Student: The target is Centromere protein J-like, from Euteleostomi: MTKKVISADQKTKTVTFLNGDIKHILEDGKVVYHYAGSKTTQTTYPSGLEVLHFANKQIEKRHPGGKREILFPDQTIKYLEPDGSEETIFPDGTVVYLSPSGEKMVDFPNGQREVHTSQSKRREYPDGTVKTIYPSGQQETKYASGRVHVRKMKGVTVSQPE

The starting minibinder is: MDLEDLSPEELEDLFNADETGRRMEEIAEEADRQTAAVEEGTRLAKENPDGDLSAVWEYLVGL

Predicted structure:
């Protein structure tokens, strides 16, 4: 049975739906909606900000411009931008970026960086070494000295000066 | 009787409530998948800090 309850001071309206959902309309214009099926709570602010509290303890903020912020139970934070880019920050300090074009980059706490493109995977080391893996499976290591070592898929290894 | 007290907006909500709830269930299921992926990716990263991270990336970013 759907019910409408107005608070004693007529500042909060509450609607209870047959499916068990509950909607609160607050005086300040906030709307709090409790979804019974998913056990999710959605708060909608007058600004257009939406905050979702999921049963699994994930919290998501949805901003009016389309930006989303997700806090995971383990304290990982993910940012999603309207252009399709993403940034994920892990508790250990690792940061993962996704570009709008689908390129991926990881910054590790130890100073290494990994870059994935359609052309290759590249791992950059603090000492200046760069290791690249191509779609063929061929690997190239460029050392800080400038020396290049190439490893081919079929077991042929070629060292190249410069 | 309770319907007679509802605003037009409240009547529209009542009409759409089952579909709105079904849509939120899909969103919550995706949130569960995202959380599981983050947790598994974090575990793999701790076990293999210097290894090939392609599989870890799929878990860490839900790609």
């Amino acid at each position: 049975m759907t019910k409408k309850v107005i608070s004693a001071d007529q500042k909060t309206k509450t609607v209870t739906f047959l499916n068990g959902d509950i909607k609160h309309i607050l005086e300040d214009g906030k709307v709090v909606y409790h979804y019974a099926g998913s056990k999710t709570t959605q708060t909608t602010y007058p600004s257009g900000l939406e905050v979702l509290h999921f049963a699994n303890k994930q919290i998501e903020k949805r901003h009016p411009g389309g930006k989303r912020e997700i806090l995971f139970p383990d304290q990982t934070i993910k940012y999603l931008e309207p252009d399709g880019s993403e940034e994920t920050i892990f508790p250990d300090g690792t940061v993962v970026y996704l570009s709008p074009s689908g390129e991926k980059m990881v910054d590790f706490p130890n100073g290494q960086r990994e870059v994935h493109t359609s052309q290759s995977k590249r791992r950059e080391y603090p000492d200046g070494t760069v290791k690249t893996i191509y779609p063929s499976g061929q690997q190239e290591t460029k050392y800080a000295s400038g020396r290049v070592h190439v490893r081919k898929m079929k077991g042929v290894t070629v060292s190249q000066p410069e | 009787m309770d319907l007679e007290d509802l605003s037009p907006e409240e009547l529209e909500d009542l009409f759409n409530a089952d579909e709105t709830g079904r849509r939120m269930e899909e969103i919550a299921e995706e949130a569960d998948r995202q959380t599981a992926a983050v947790e598994e990716g974090t575990r793999l990263a701790k076990e293999n800090p210097d290894g090939d991270l392609s599989a870890v990336w799929e878990y860490l970013v839900g790609l």

Tutor: The structures and binding outcomes here are all predictions, with no experimental measurements behind them.

Student: What happens in the first trial, with binder mutations L6F, L14I and D32V?

Tutor: The result is a better predicted binder and becomes the parent sequence. In the binder's opening loop, F6 keeps leucine's contact with target K4 and also reaches T2. In helix 1, I14 still rests against target T2 and F17, while V32 gives up aspartate's hydrogen bond to target N56. The broader aromatic side chain may help, but the mutations arrive together, so none can take the credit.

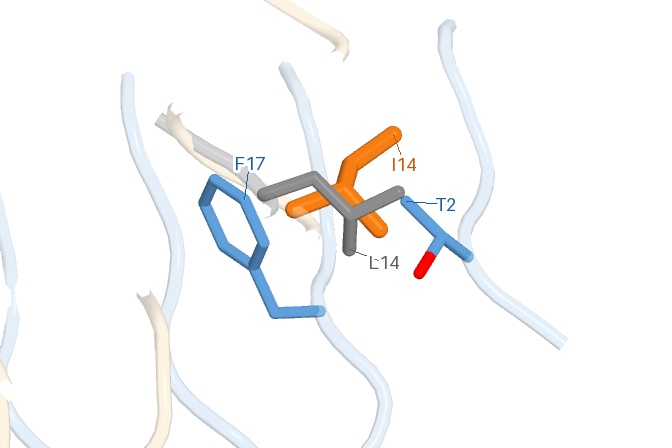
Binder mutation L14I beside target T2 and F17, with the old side chain gray, the new one orange and target residues blue. Only one of the repeated predictions is pictured each time, with dashes for its possible hydrogen bonds; some don't hold up in repeat predictions, and the text doesn't count them.

Student: What about T35N, in helix 1?

Tutor: It is a comparable predicted binder, so the parent sequence stays. Threonine hydrogen-bonds to target N56 and Q58 and touches P73. Asparagine loses those bonds but lies against both F72 and P73, which may compensate.

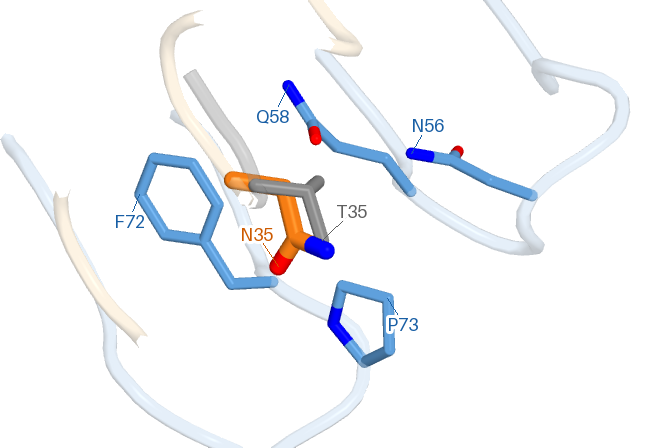
Binder mutation T35N with target N56, Q58, F72 and P73.

Student: How does F6E fare?

Tutor: This is a poorer predicted binder, and F6 is retained. The ring covers target T2 and K4, whereas glutamate only grazes K4, and binder A17 loses its backbone hydrogen bond to target N19. Packing here seems to matter more than offering the lysine an opposite charge.

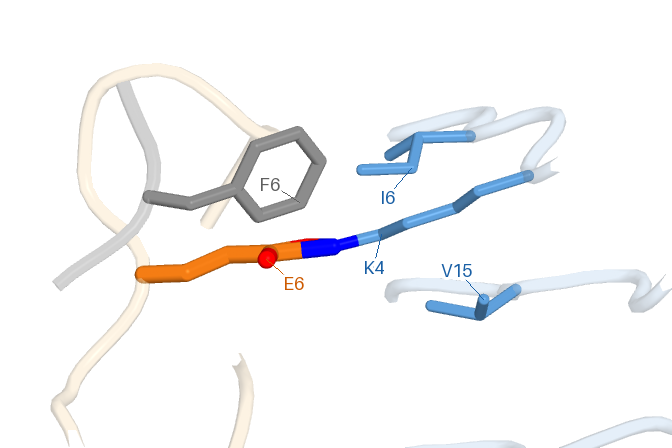
Binder mutation F6E near target K4, I6 and V15, with the old binder laid onto the new pose.

Student: And a larger side chain at position 35, T35Y?

Tutor: Predicted binding is about the same, so threonine remains. Tyrosine exchanges the bonds to target N56 and Q58 for contact along F72, P73 and D74, including a hydrogen bond to the D74 backbone. This position apparently has several similarly useful ways to meet the target.

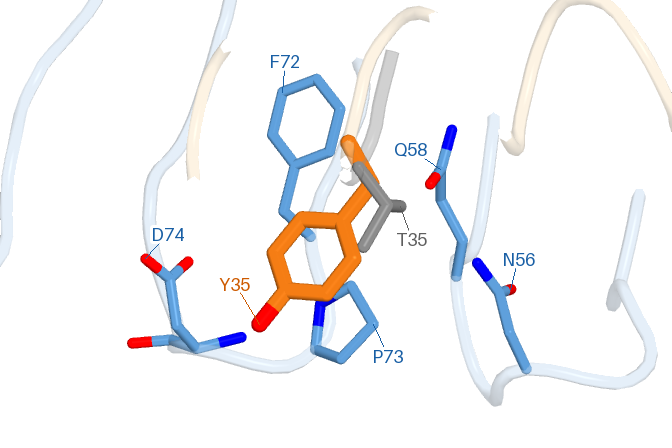
Binder mutation T35Y with target N56, Q58, F72, P73 and D74.

Student: What does A45L do, further along helix 1?

Tutor: It makes a better predicted binder and joins the parent sequence. Alanine has no lasting contact with the target, but leucine reaches F90, D92, T94 and F108. Binder T42 also settles against target P91. This mutation is made alone, so the gain belongs to it, probably because the longer nonpolar side chain covers an aromatic patch that alanine cannot reach.

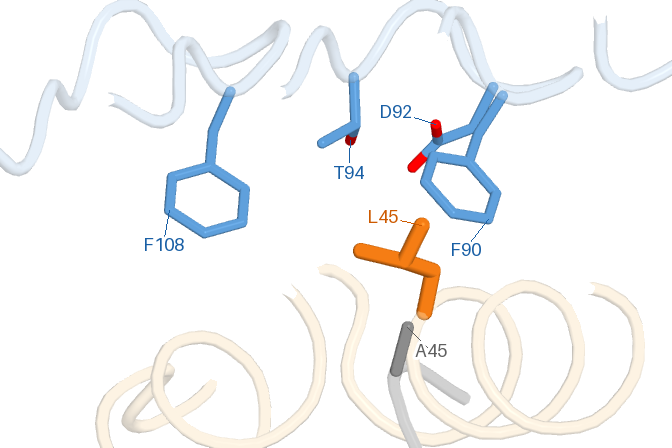
Binder mutation A45L with target F90, D92, T94 and F108.

Student: How does V32Y compare?

Tutor: It is a similar predicted binder and is not kept. Valine and tyrosine both lean on target N56, and the larger ring finds no additional partner.

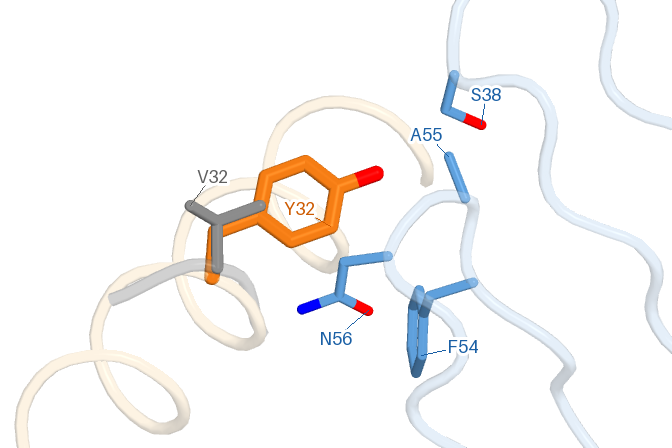
Binder mutation V32Y with target S38, F54, A55 and N56.

Student: What comes of combining S54Q, W57A and L63M?

Tutor: A better predicted binder, and all three enter the parent sequence. In helix 2, Q54 hydrogen-bonds to target E114, where serine only brushes R123. Tryptophan at 57 spans target V106, E114, H116 and K121, while alanine touches just E114, but binder E58 now lies against H116 and K121. At the binder's tip, M63 keeps leucine's contact with target F90. Removing the bulky ring may make room for its neighbor, though the individual effects cannot be separated.

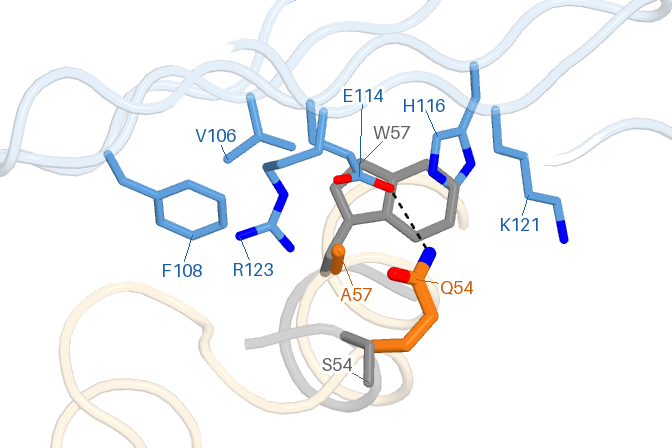
Binder mutations W57A and S54Q with target V106, F108, E114, H116, K121 and R123.

Student: What about T20I, Q34E and Q54S?

Tutor: Predicted binding holds level, and the parent sequence is unchanged. I20 meets target Y35 as threonine does. E34 stays against target F72 and adds a salt bridge to K78, while S54 hydrogen-bonds to target R123 in place of E114. Binder E58 also leaves target H116, so gains and losses may cancel.

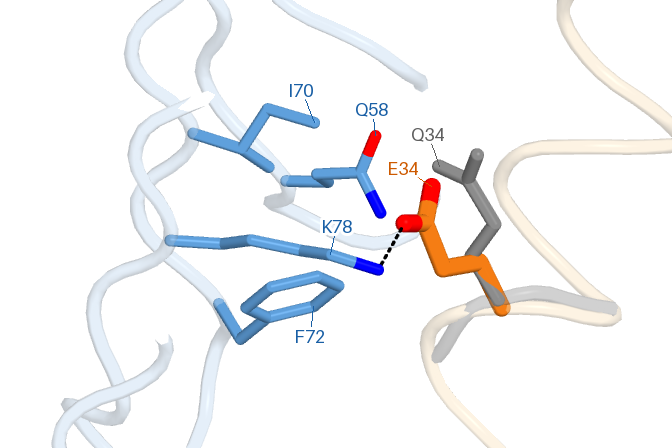
Binder mutation Q34E with target Q58, I70, F72 and K78.

Student: And the trial with V38I, D50N and V61S?

Tutor: It yields an equivalent predicted binder, so none is carried forward. I38 adds target F90 to valine's partners, F72 and T76. In the loop between the helices, D50 hardly reaches target N110, whereas N50 touches F108 and N110 and bonds to the latter's backbone. S61 stays beside target K104 and H116, adding a backbone hydrogen bond to K104. These extra contacts bring no clear net benefit.

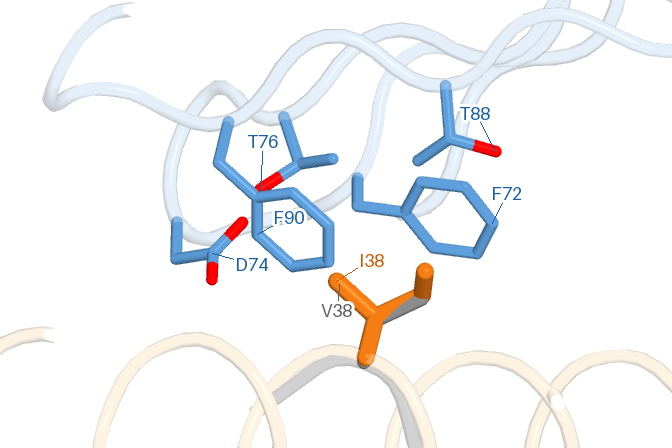
Binder mutation V38I with target F72, D74, T76, T88 and F90.

Student: How do F6V, D50I and L60R turn out?

Tutor: That combination is a far poorer predicted binder and is dropped. V6 loses the ring's hold on target T2 and K4. In helix 2, L60 sits against target F90, V106 and F108, but arginine finds no stable contact, plausibly because its charge is costly to bury there. I50 gains contact with target F108 and N110. Either loss, or both, could drive the decline.

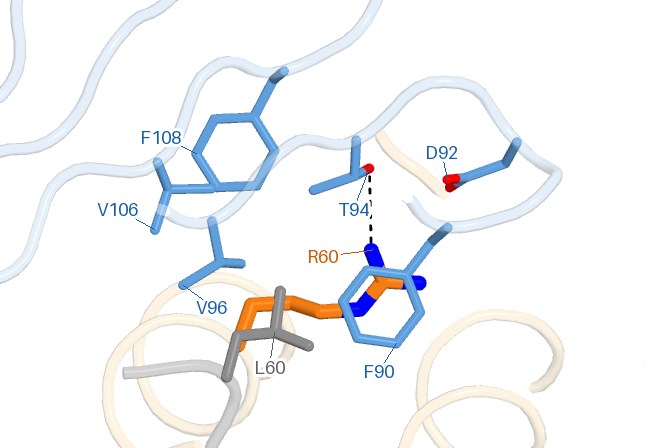
Binder mutation L60R with target F90, D92, T94, V96, V106 and F108.

Student: What follows from G21E, E25K and T35S, all in helix 1?

Tutor: Little changes in predicted binding, and the parent sequence stands. Unlike glycine, E21 hydrogen-bonds to the target backbone from A36 to S38, but it brings a negative charge close to target D21. K25 largely loses glutamate's contact with target G37 and S38, and S35 lacks threonine's bonds to target N56 and Q58. The new bonds may simply offset these costs.

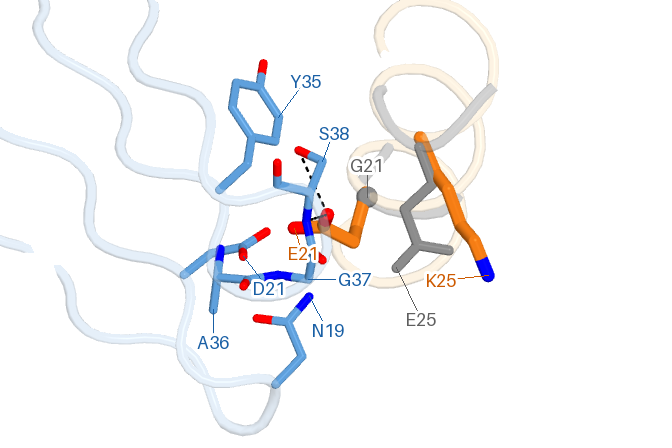
Binder mutations G21E and E25K with target N19, D21, Y35, A36, G37 and S38.

Student: What about A17L, G21P and V38T?

Tutor: They give a poorer predicted binder and are set aside. A17 touches target F17 and makes a backbone hydrogen bond to N19, whereas leucine meets target Y33 instead. P21 engages the target as little as glycine does, and proline can distort a helix. T38 keeps target F72 and T76 as partners but is more polar than valine. The binder's opening loop also loses contacts, and any of the mutations could contribute.

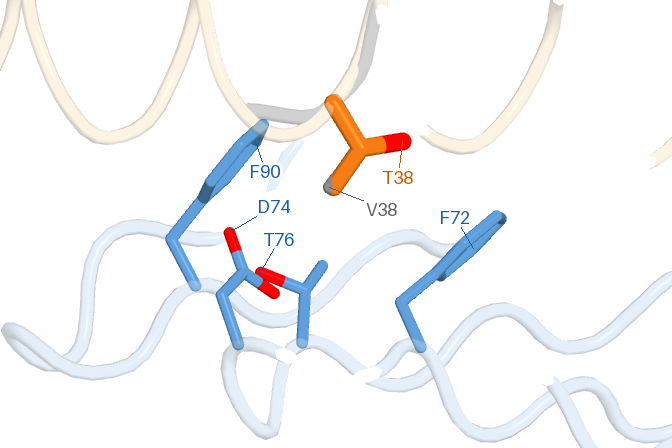
Binder mutation V38T with target F72, D74, T76 and F90.

Student: How does V32I do on its own?

Tutor: As a predicted binder it is much the same, so valine stays. Both side chains only skim target N56, leaving the extra carbon little to do.

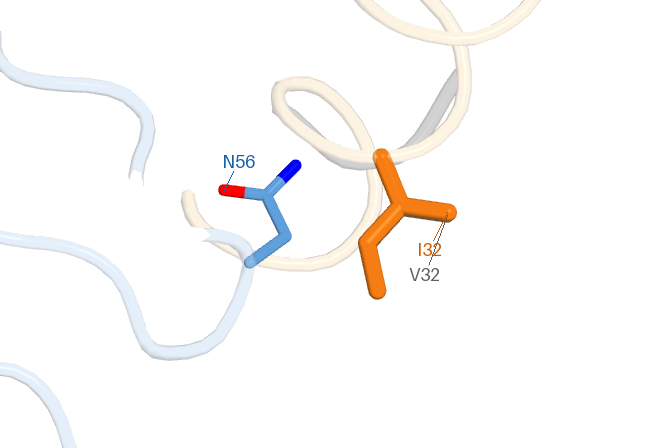
Binder mutation V32I beside target N56.

Student: And G21L, V32L and E58V together?

Tutor: The outcome is a far poorer predicted binder, which is not adopted. L21 makes only glancing contact, like glycine, and L32 sits more closely against target N56. V58 loses glutamate's contact with target H116 and its salt bridge to K121. That lost charge pairing is a plausible cause, but binder D5, F6 and D13 also lose contacts, so the damage may be more widespread.

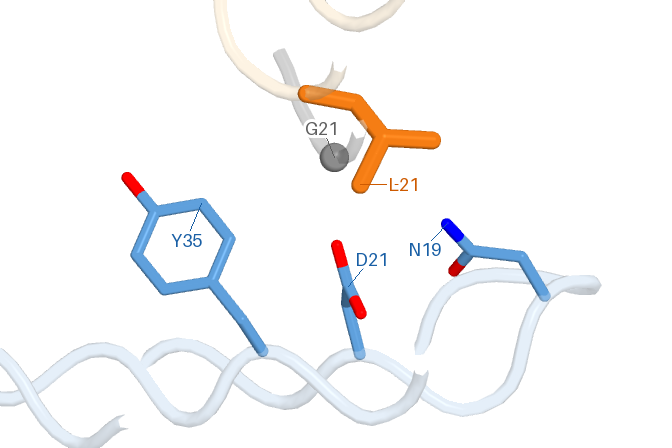
Binder mutation G21L with target N19, D21 and Y35.

Student: What happens with I14A, T42M and V61Y?

Tutor: This variant is a poorer predicted binder, so the parent sequence is kept. The shorter A14 retains target F17 but loses T2. M42 trades threonine's hydrogen bond to target D74 for contact with F90. Valine at 61 fits against target K104 and H116, while tyrosine scarcely meets K104, perhaps because it is too bulky. Each mutation gives something up, so blame cannot be assigned.

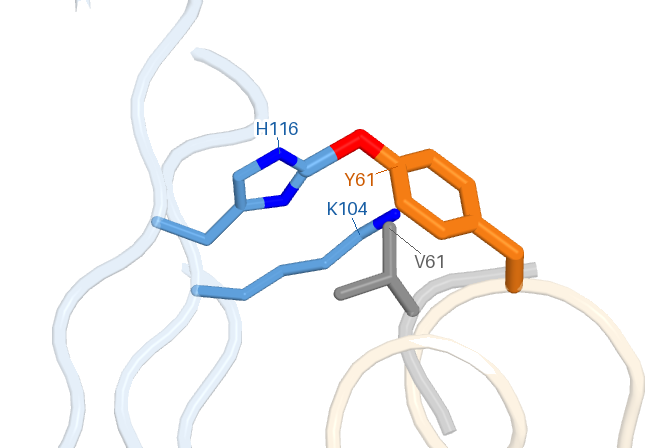
Binder mutation V61Y near target K104 and H116, with the old binder laid onto the new pose.

Student: How about E10D, D18E and L60A?

Tutor: They produce a poorer predicted binder and are left out. D10 keeps the salt bridge to target K4 but loses the one to K13, and E18 loses aspartate's faint contact with target N19. A60 still touches target F90 but no longer V106 or F108. Reduced reach at binder positions 10 and 60 is a likely explanation.

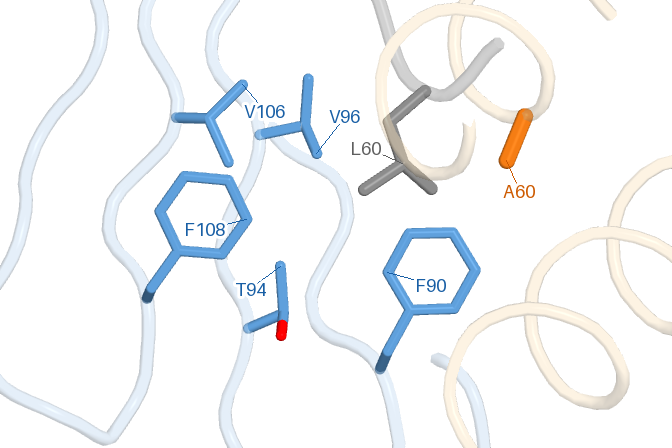
Binder mutation L60A with target F90, T94, V96, V106 and F108.

Student: Which design is best overall?

Tutor: The one carrying L6F, L14I, D32V, A45L, S54Q, W57A and L63M, a far better predicted binder than the start, with a confidently modelled interface. Its sequence is: MDLEDFSPEELEDIFNADETGRRMEEIAEEAVRQTAAVEEGTRLLKENPDGDLQAVAEYLVGM

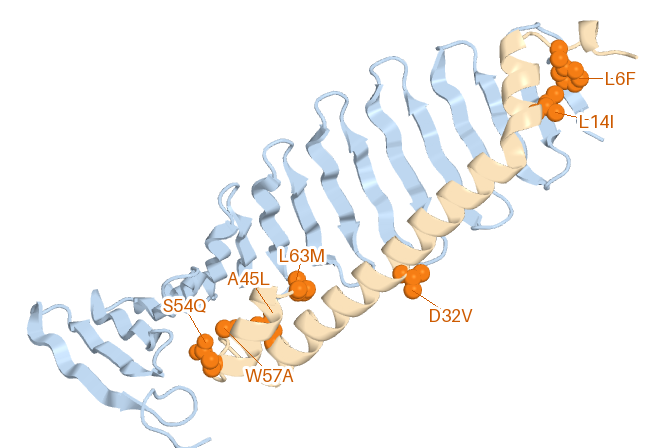
The whole final complex, with the target pale blue, the binder pale orange and side chains that differ from the start as orange spheres.

Student: So what does this target want from a binder?

Tutor: The predictions favor nonpolar side chains long enough to cover target F90 and F108: leucine at binder position 45, the clearest single gain, and at 60, where the evidence comes from combined mutations. They also favor phenylalanine at 6 against target T2 and K4. Between these sites, the best design places I14 and A17 on target F17, M24 on target Y35, I27, A28 and A31 on target F54, and V38 on target F72.

Glutamates at binder positions 10 and 58 appear well suited to the target's lysines, while positions 32 and 35 tolerate varied side chains and 57 needs no large ring. The predictions argue against glutamate at 6 and, less directly, against a charged or tiny residue at 60, a bulky one at 61, proline within helix 1, and giving up the salt bridge at 58.